The target was an OmpR/PhoB-type domain-containing protein from Acidobacteriota.

Target sequence: MPKSYSFGDFTIDLDRGCLVRAGEEVKLRPKVYEALKYLIENNNRLVSKEELIRAIWPASFVTDDSLVQCLVEVRRALGDEAQRCIKTVPRRGYMFIAEVNRVSLPRFDETSPVTLLSRSNQRSYRLP

Starting binder sequence: PSEEEIKEIALRRIKEIYGDLPEEVLDKMRRNMSAKELVEMVEMLKSLSPEELKELKEKVKKYVDEGEISEAFLYMFDVRFERKQ

The predicted pose of the binder on its target:
């Protein structure tokens, strides 16, 4: 499970549920945050208006204007980077096109066989 | 003047400069942009050469002709940022 997504000068901090630029939080309404996060999680894949609406408002009927307002607020938050991040594809939808770096929690695994074989001489919090 | 009065003045100026802006796109601007952003849109449109305005209108028309009103609005919204850079 990723801890964060980074693109350009921005980071989505999944633990805090916020957008950060250069170390400072960029305030987003919850639905705006969810719209941005969804596009990033599906980067380089076309996402239709209908798919976005269902993702952001799964239990509600909302109009196209609700989505438009979220996308306006996403673009406003990204400022001069917006066009490098989100592409409108006519008749099809929207796509997040910036390069996304996904920072994951480290997998807990022992990659060194020597470490496992030598455990009799080392304290291990997992066994003995 | 109130925020709403400033918005309506800016929207009127946008219509005057653009000439044939579809009302549906203008409605999106009214609903989704602050007074400050609408004034910025006026300034962006005023800064365009006749050729640049023609190009903008051609792109917006392509979206509108395909029934993509929201996308036409978003395109115009984004052009402001390009001109401010």
């Amino acid at each position: 499970m990723p801890k964060s997504y980074s693109f350009g000068d921005f980071t989505i901090d999944l633990d805090r549920g916020c957008l950060v630029r250069a170390g400072e939080e960029v305030k987003l309404r919850p639905k705006v945050y969810e719209a941005l996060k969804y596009l990033i999680e599906n980067n380089n894949r076309l996402v239709s208006k209908e798919e976005l609406i269902r993702a952001i408002w799964p239990a509600s009927f909302v109009t196209d204007d609700s989505l438009v307002q979220c996308l306006v607020e996403v673009r406003r938050a990204l400022g001069d980077e917006a066009q490098r991040c989100i592409k409108t594809v006519p008749r099809r939808g929207y796509m997040f096109i910036a390069e996304v770096n996904r920072v994951s929690l480290p997998r807990f695994d022992e990659t060194s066989p020597v470490t496992l074989l030598s455990r009799s001489n080392q304290r291990s919090y997992r066994l003995p | 003047p109130s925020e709403e009065e400033i918005k309506e003045i800016a929207l009127r100026r946008i219509k005057e400069i653009y000439g044939d802006l579809p009302e549906e796109v203008l409605d999106k601007m009214r609903r989704n942009m602050s007074a400050k952003e609408l004034v910025e849109m006026v300034e962006m449109l005023k800064s365009l050469s006749p050729e640049e305005l023609k190009e903008l209108k051609e792109k917006v028309k392509k979206y509108v002709d395909e029934g993509e009103i929201s996308e036409a609005f978003l395109y115009m919204f984004d052009v402001r940022f390009e001109r401010k850079q």

All structures were modeled rather than measured, so every effect on binding is a prediction.

## Design 1: E68W, F81N

In the starting binder, loop residue E68 contacted target P90 and R91, and F81 in helix 5 lay against target R76 and G79. With E68W and F81N, the design scored about level with the start, which remained the running best. W68 still touched R91, and N81 hydrogen-bonded to the G79 backbone. Both replacements may have been tolerated, or their effects may have canceled.

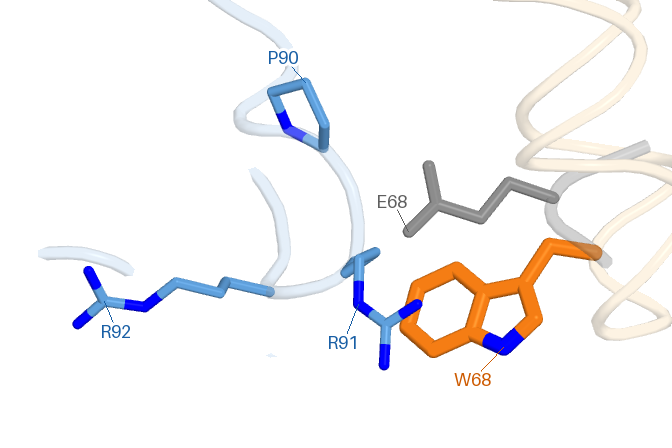
E68W beside target P90, R91 and R92, with the old side chain gray, the new one orange and target residues blue. Each close-up shows one of several predicted models, with close polar atoms joined by dashes; the text goes by what most predictions agree on, which may be fewer bonds.

## Design 2: Y63R

Y63R replaced a helix 4 tyrosine that rested on target T88 and P90. The result was a predicted loss. The binder could not be placed reliably, perhaps because a flexible, charged side chain covers this patch less well than tyrosine.

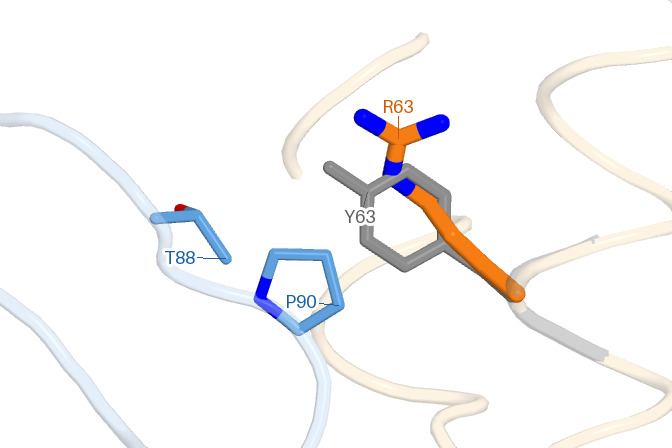
Y63R, laid onto the earlier design's pose, near target T88 and P90.

## Design 3: F77W, F81Q

F77W and F81Q altered helix 5, where F77 touched target V72 and R75, and F81 touched target R76 and G79. The design scored far above the start and became the running best. W77 kept both partners and also reached R76, while Q81 only grazed target G79, D80 and Q83. Broader aromatic coverage or a more polar interface edge may have helped, but neither replacement was tested alone.

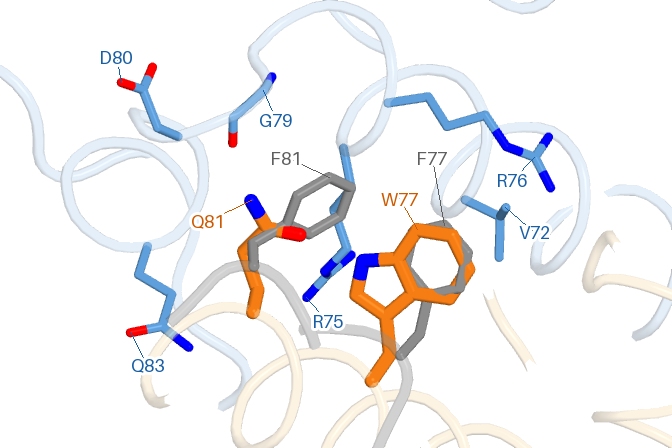
F77W and F81Q with target V72, R75, R76, G79, D80 and Q83.

## Design 4: E37N, Y63W, F73Y, E82T

These replacements affected the binder's E37 salt bridge to target R76 and the contacts of Y63 with target P90, F73 with target V68 and V72, and E82 with target Q83. Together they were predicted to destabilize the complex greatly. No dependable binding geometry emerged. Losing the charge pair or adding a hydroxyl beside the valines could have contributed.

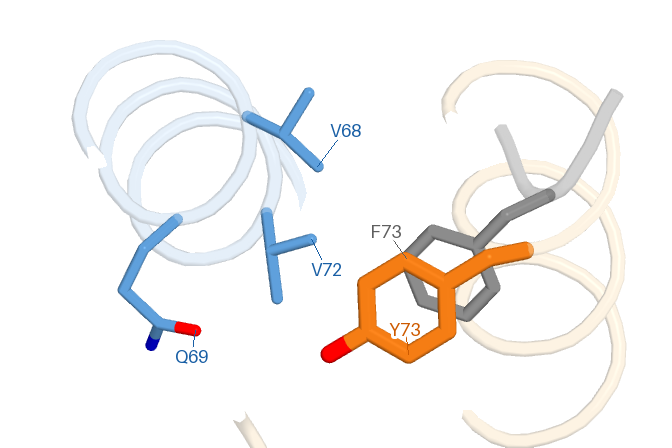
F73Y beside target V68, Q69 and V72.

## Design 5: R31N, S34Q, S70R, E82R

Before these replacements, binder R31 formed a salt bridge with target D65, S34 brushed target R76, S70 hydrogen-bonded to target D64, and E82 touched target Q83. The design scored far below the running best. Its placement was uncertain, so disruption of the polar contacts was only a possible cause.

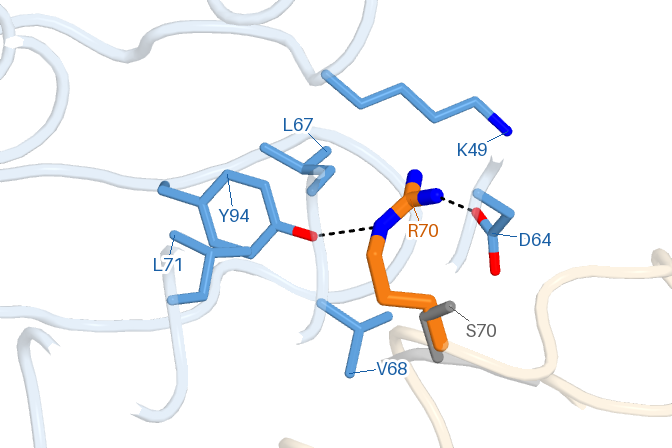
S70R near target K49, D64, V68 and Y94.

## Design 6: N32W, V79T

N32W changed a helix 2 residue with a backbone hydrogen bond to target R76, and V79T changed a helix 5 residue that scarcely reached target Q83. The pair was predicted to diminish binding. W32 kept the bond and added contacts with target D65, V68 and Q69, while T79 had no persistent partner and binder E71 stopped packing against target Y94. These contacts did not clearly explain the loss.

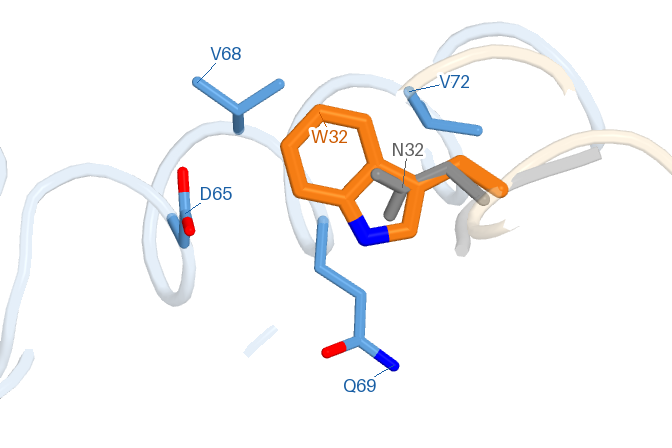
N32W beside target D65, V68, Q69 and V72.

## Design 7: E37R

E37R reversed the charge of the helix 3 glutamate paired with target R76. This alone produced a large predicted loss. The complex had no well-defined arrangement, plausibly because repulsion between two arginines replaced a salt bridge.

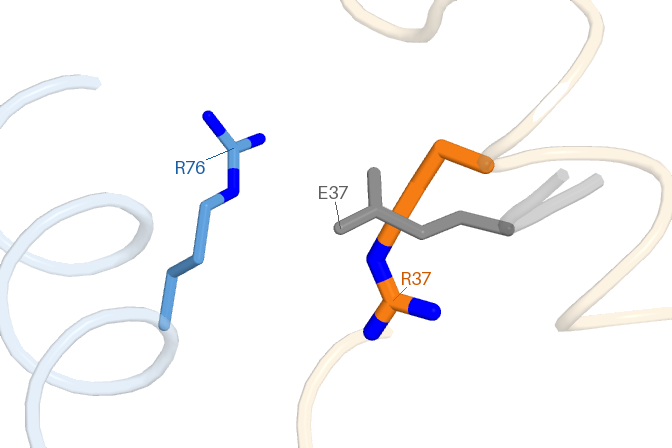
E37R and target R76.

## Design 8: S70E, L74Y, D78K, E82R

All four replacements fell in helix 5. There, S70 bonded to target D64, L74 lay against target L71, R75 and Y94, D78 formed a salt bridge with R75, and both D78 and E82 touched target Q83. Predicted binding diminished sharply, and the binder's position was unresolved. Placing E70 near acidic D64 and K78 near basic R75 may have caused repulsion, although no replacement was isolated.

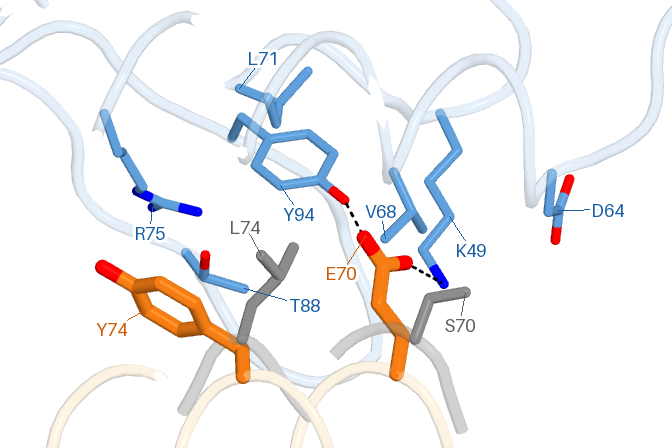
L74Y and S70E among target K49, D64, L71, R75 and Y94.

## Design 9: E68R

E68R replaced the loop glutamate that lay against target R91 and hydrogen-bonded to its backbone. The design scored far below the running best. R68 kept both interactions, but binder E71 lost its salt bridge to target K49 and its contacts with target Y94. Since neutral tryptophan had appeared tolerable here, positive charge near the target's basic residues was the likely problem.

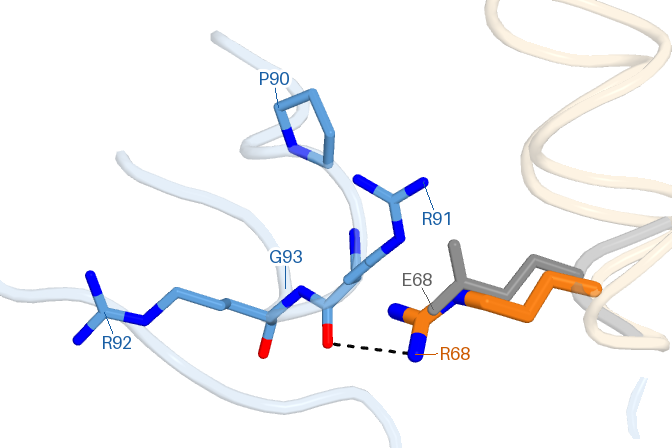
E68R beside target P90, R91, R92 and G93.

## Design 10: L74M

L74M changed the helix 5 leucine seated against target L71, R75 and Y94. It was predicted to destabilize the complex severely. M74 gained target V72 but lost Y94, and binder W77 lost target R76. Hydrophobicity alone thus seemed insufficient, with side-chain shape and contact with Y94 probably also mattering.

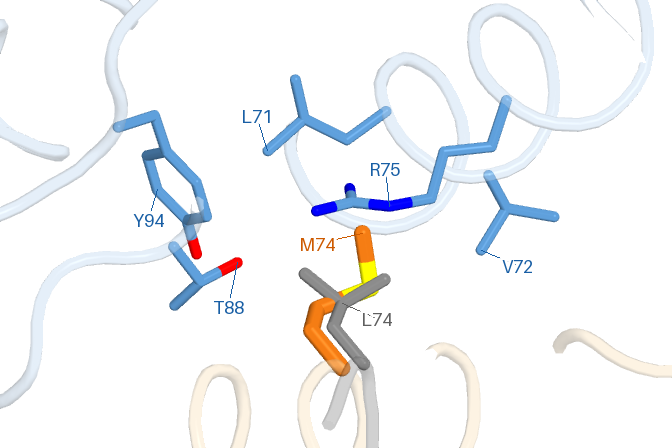
L74M among target L71, V72, R75, T88 and Y94.

## Design 11: N32F

N32F replaced the helix 2 asparagine whose contact was a backbone hydrogen bond to target R76. A predicted gain made this the running best. F32 retained the bond and covered target D65, V68 and Q69, while binder R31 added packing against D65. Tryptophan had reached the same residues, so either the smaller ring fitted better or V79T had burdened design 6.

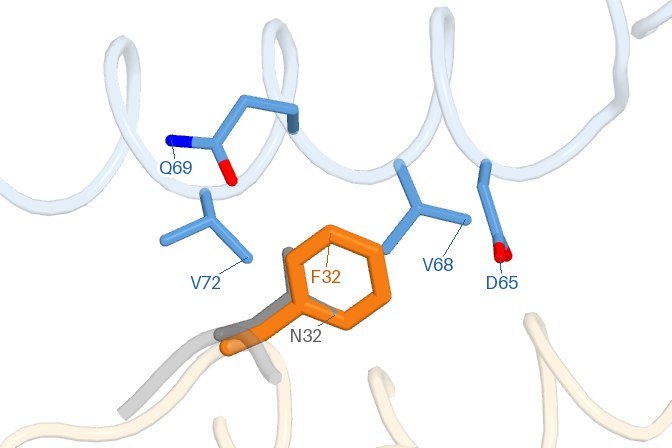
N32F beside target D65, V68, Q69 and V72.

## Design 12: V39K, I69A, L74Y, W77F

V39K and I69A changed residues with no lasting target contact. L74Y replaced the leucine on target L71, R75 and Y94, and W77F the tryptophan on target V72, R75 and R76. The combination was predicted to boost binding, and all four replacements were carried forward.

Y74 kept leucine's partners and added target V68 and V72, while F77 retained all of tryptophan's. Binder E68 gained a salt bridge to target K49 but approached the like-charged target D64. Tyrosine's wider coverage was a plausible contributor, though inseparable from the other replacements.

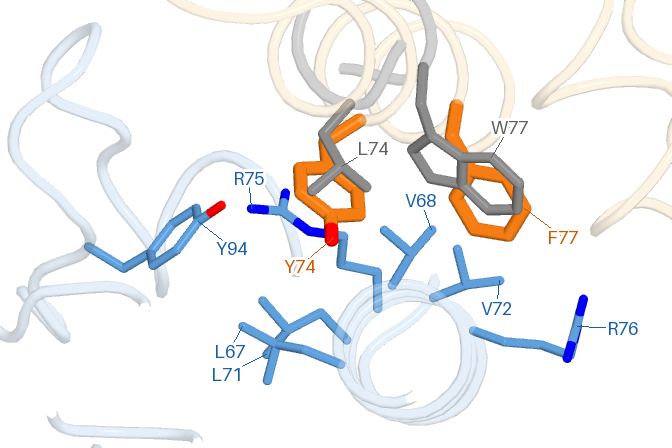
L74Y and W77F with target V68, L71, V72, R75, R76 and Y94.

## Design 13: E66M, S70G, F73M, Y74L

In the running best, E66 made a backbone hydrogen bond with target R91, S70 skimmed target V68 and Y94, F73 covered target V68 and V72, and Y74 spanned the target helix and Y94. Replacing all four gave a large predicted loss. M66 lay against R91, G70 and M73 made only faint contact, and L74 missed Y94. Removing two neighboring rings probably thinned the central packing, and glycine may have loosened helix 5.

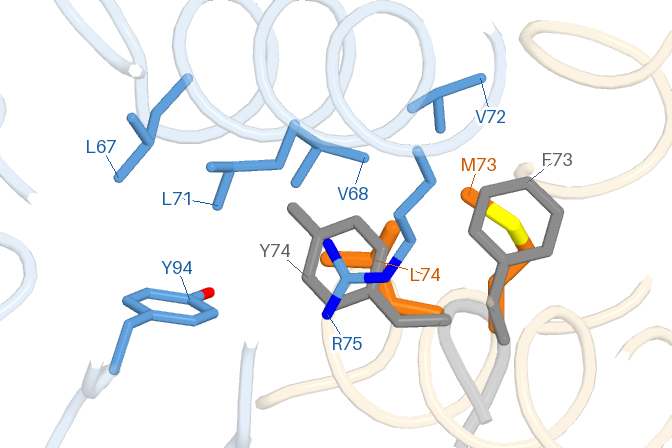
Y74L and F73M near target V68, L71, V72, R75 and Y94.

## Design 14: S70A, Y74E

S70A changed the serine lightly touching target V68 and Y94, and Y74E the tyrosine covering target V68, L71, V72, R75 and Y94. The design scored below the running best. A70 grazed V68, while E74 formed a salt bridge with R75 and a hydrogen bond with Y94. The new bonds apparently failed to offset the lost hydrophobic packing.

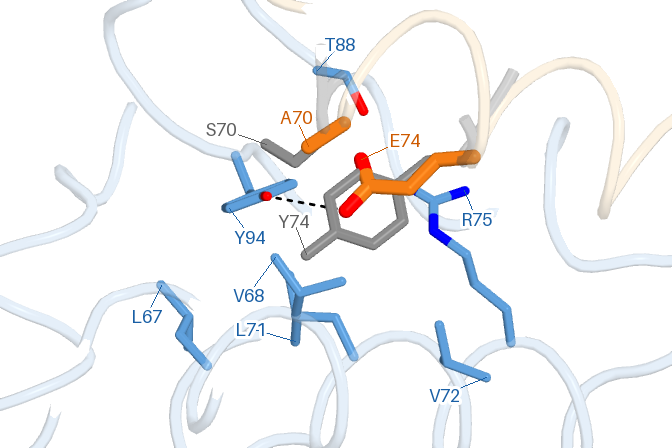
Y74E and S70A near target V68, L71, V72, R75 and Y94.

## Design 15: G67L, E71I, Q81H, E82K

Before replacement, binder G67 bordered target P90 and R91, and E71 contacted target T88, P90 and the R91 backbone. Binder Q81 bonded to the target backbone at R75 and G79, and E82 engaged target Q83 and R84. The design was predicted to destabilize the complex greatly and yielded no trustworthy placement. Lost hydrogen bonds, crowding by L67 or repulsion between K82 and R84 could each have contributed.

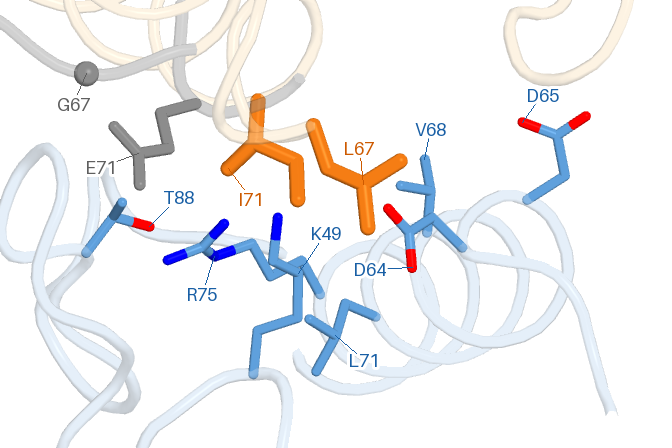
E71I and G67L with target K49, D64, V68, L71 and T88.

## Design 16: E71D, D78G

E71D shortened the glutamate reaching target T88, P90 and R91. D78G removed a side chain that paired with target R75 and touched target A82 and Q83. A large predicted loss followed. D71 only brushed target K49 and Y94, and G78 made just a backbone hydrogen bond with Q83. Shorter reach, the missing salt bridge and a more flexible helix were all possible causes.

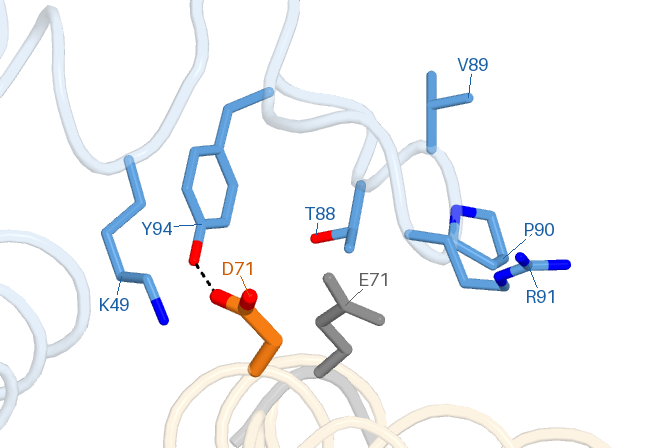
E71D near target K49, T88, P90, R91 and Y94.

## Final design and target preferences

Design 12 was the best overall and scored far above the start, with a confidently modeled interface. It carried N32F, V39K, I69A, L74Y and F81Q, position 77 having returned to phenylalanine.

Final binder sequence: PSEEEIKEIALRRIKEIYGDLPEEVLDKMRRFMSAKELKEMVEMLKSLSPEELKELKEKVKKYVDEGEASEAFYYMFDVRQERKQ

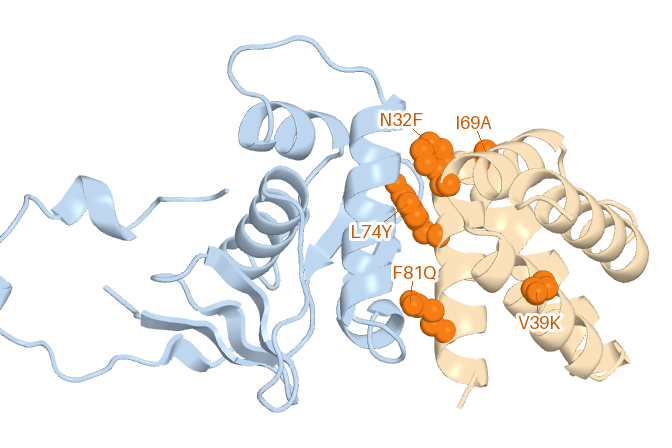
The whole final complex, with the target pale blue, the binder pale orange and side chains that differ from the start as orange spheres.

The predictions favored an aromatic center, with binder F73, Y74 and either F77 or W77 covering the target helix around V68, L71, V72 and R75, and Y74 also reaching target Y94. Binder F32 extended this surface and gave the only gain traced to a single replacement. Binder Y63 covered target T88 and P90.

Around that center, they favored complementary charges: binder E37, D78 and E82 opposite target R76, R75 and R84, respectively, and binder K28 and R31 opposite target D65. Long polar side chains at binder positions 71 and 81 reached the target backbone. Of these charged and polar residues, only E37 was tested alone.

The predictions disfavored arginine at binder positions 37, 63 and 68, and methionine at 74. Combined replacements also argued, less directly, against removing the central rings, putting glutamate at 74, shortening E71 or introducing glycine into helix 5.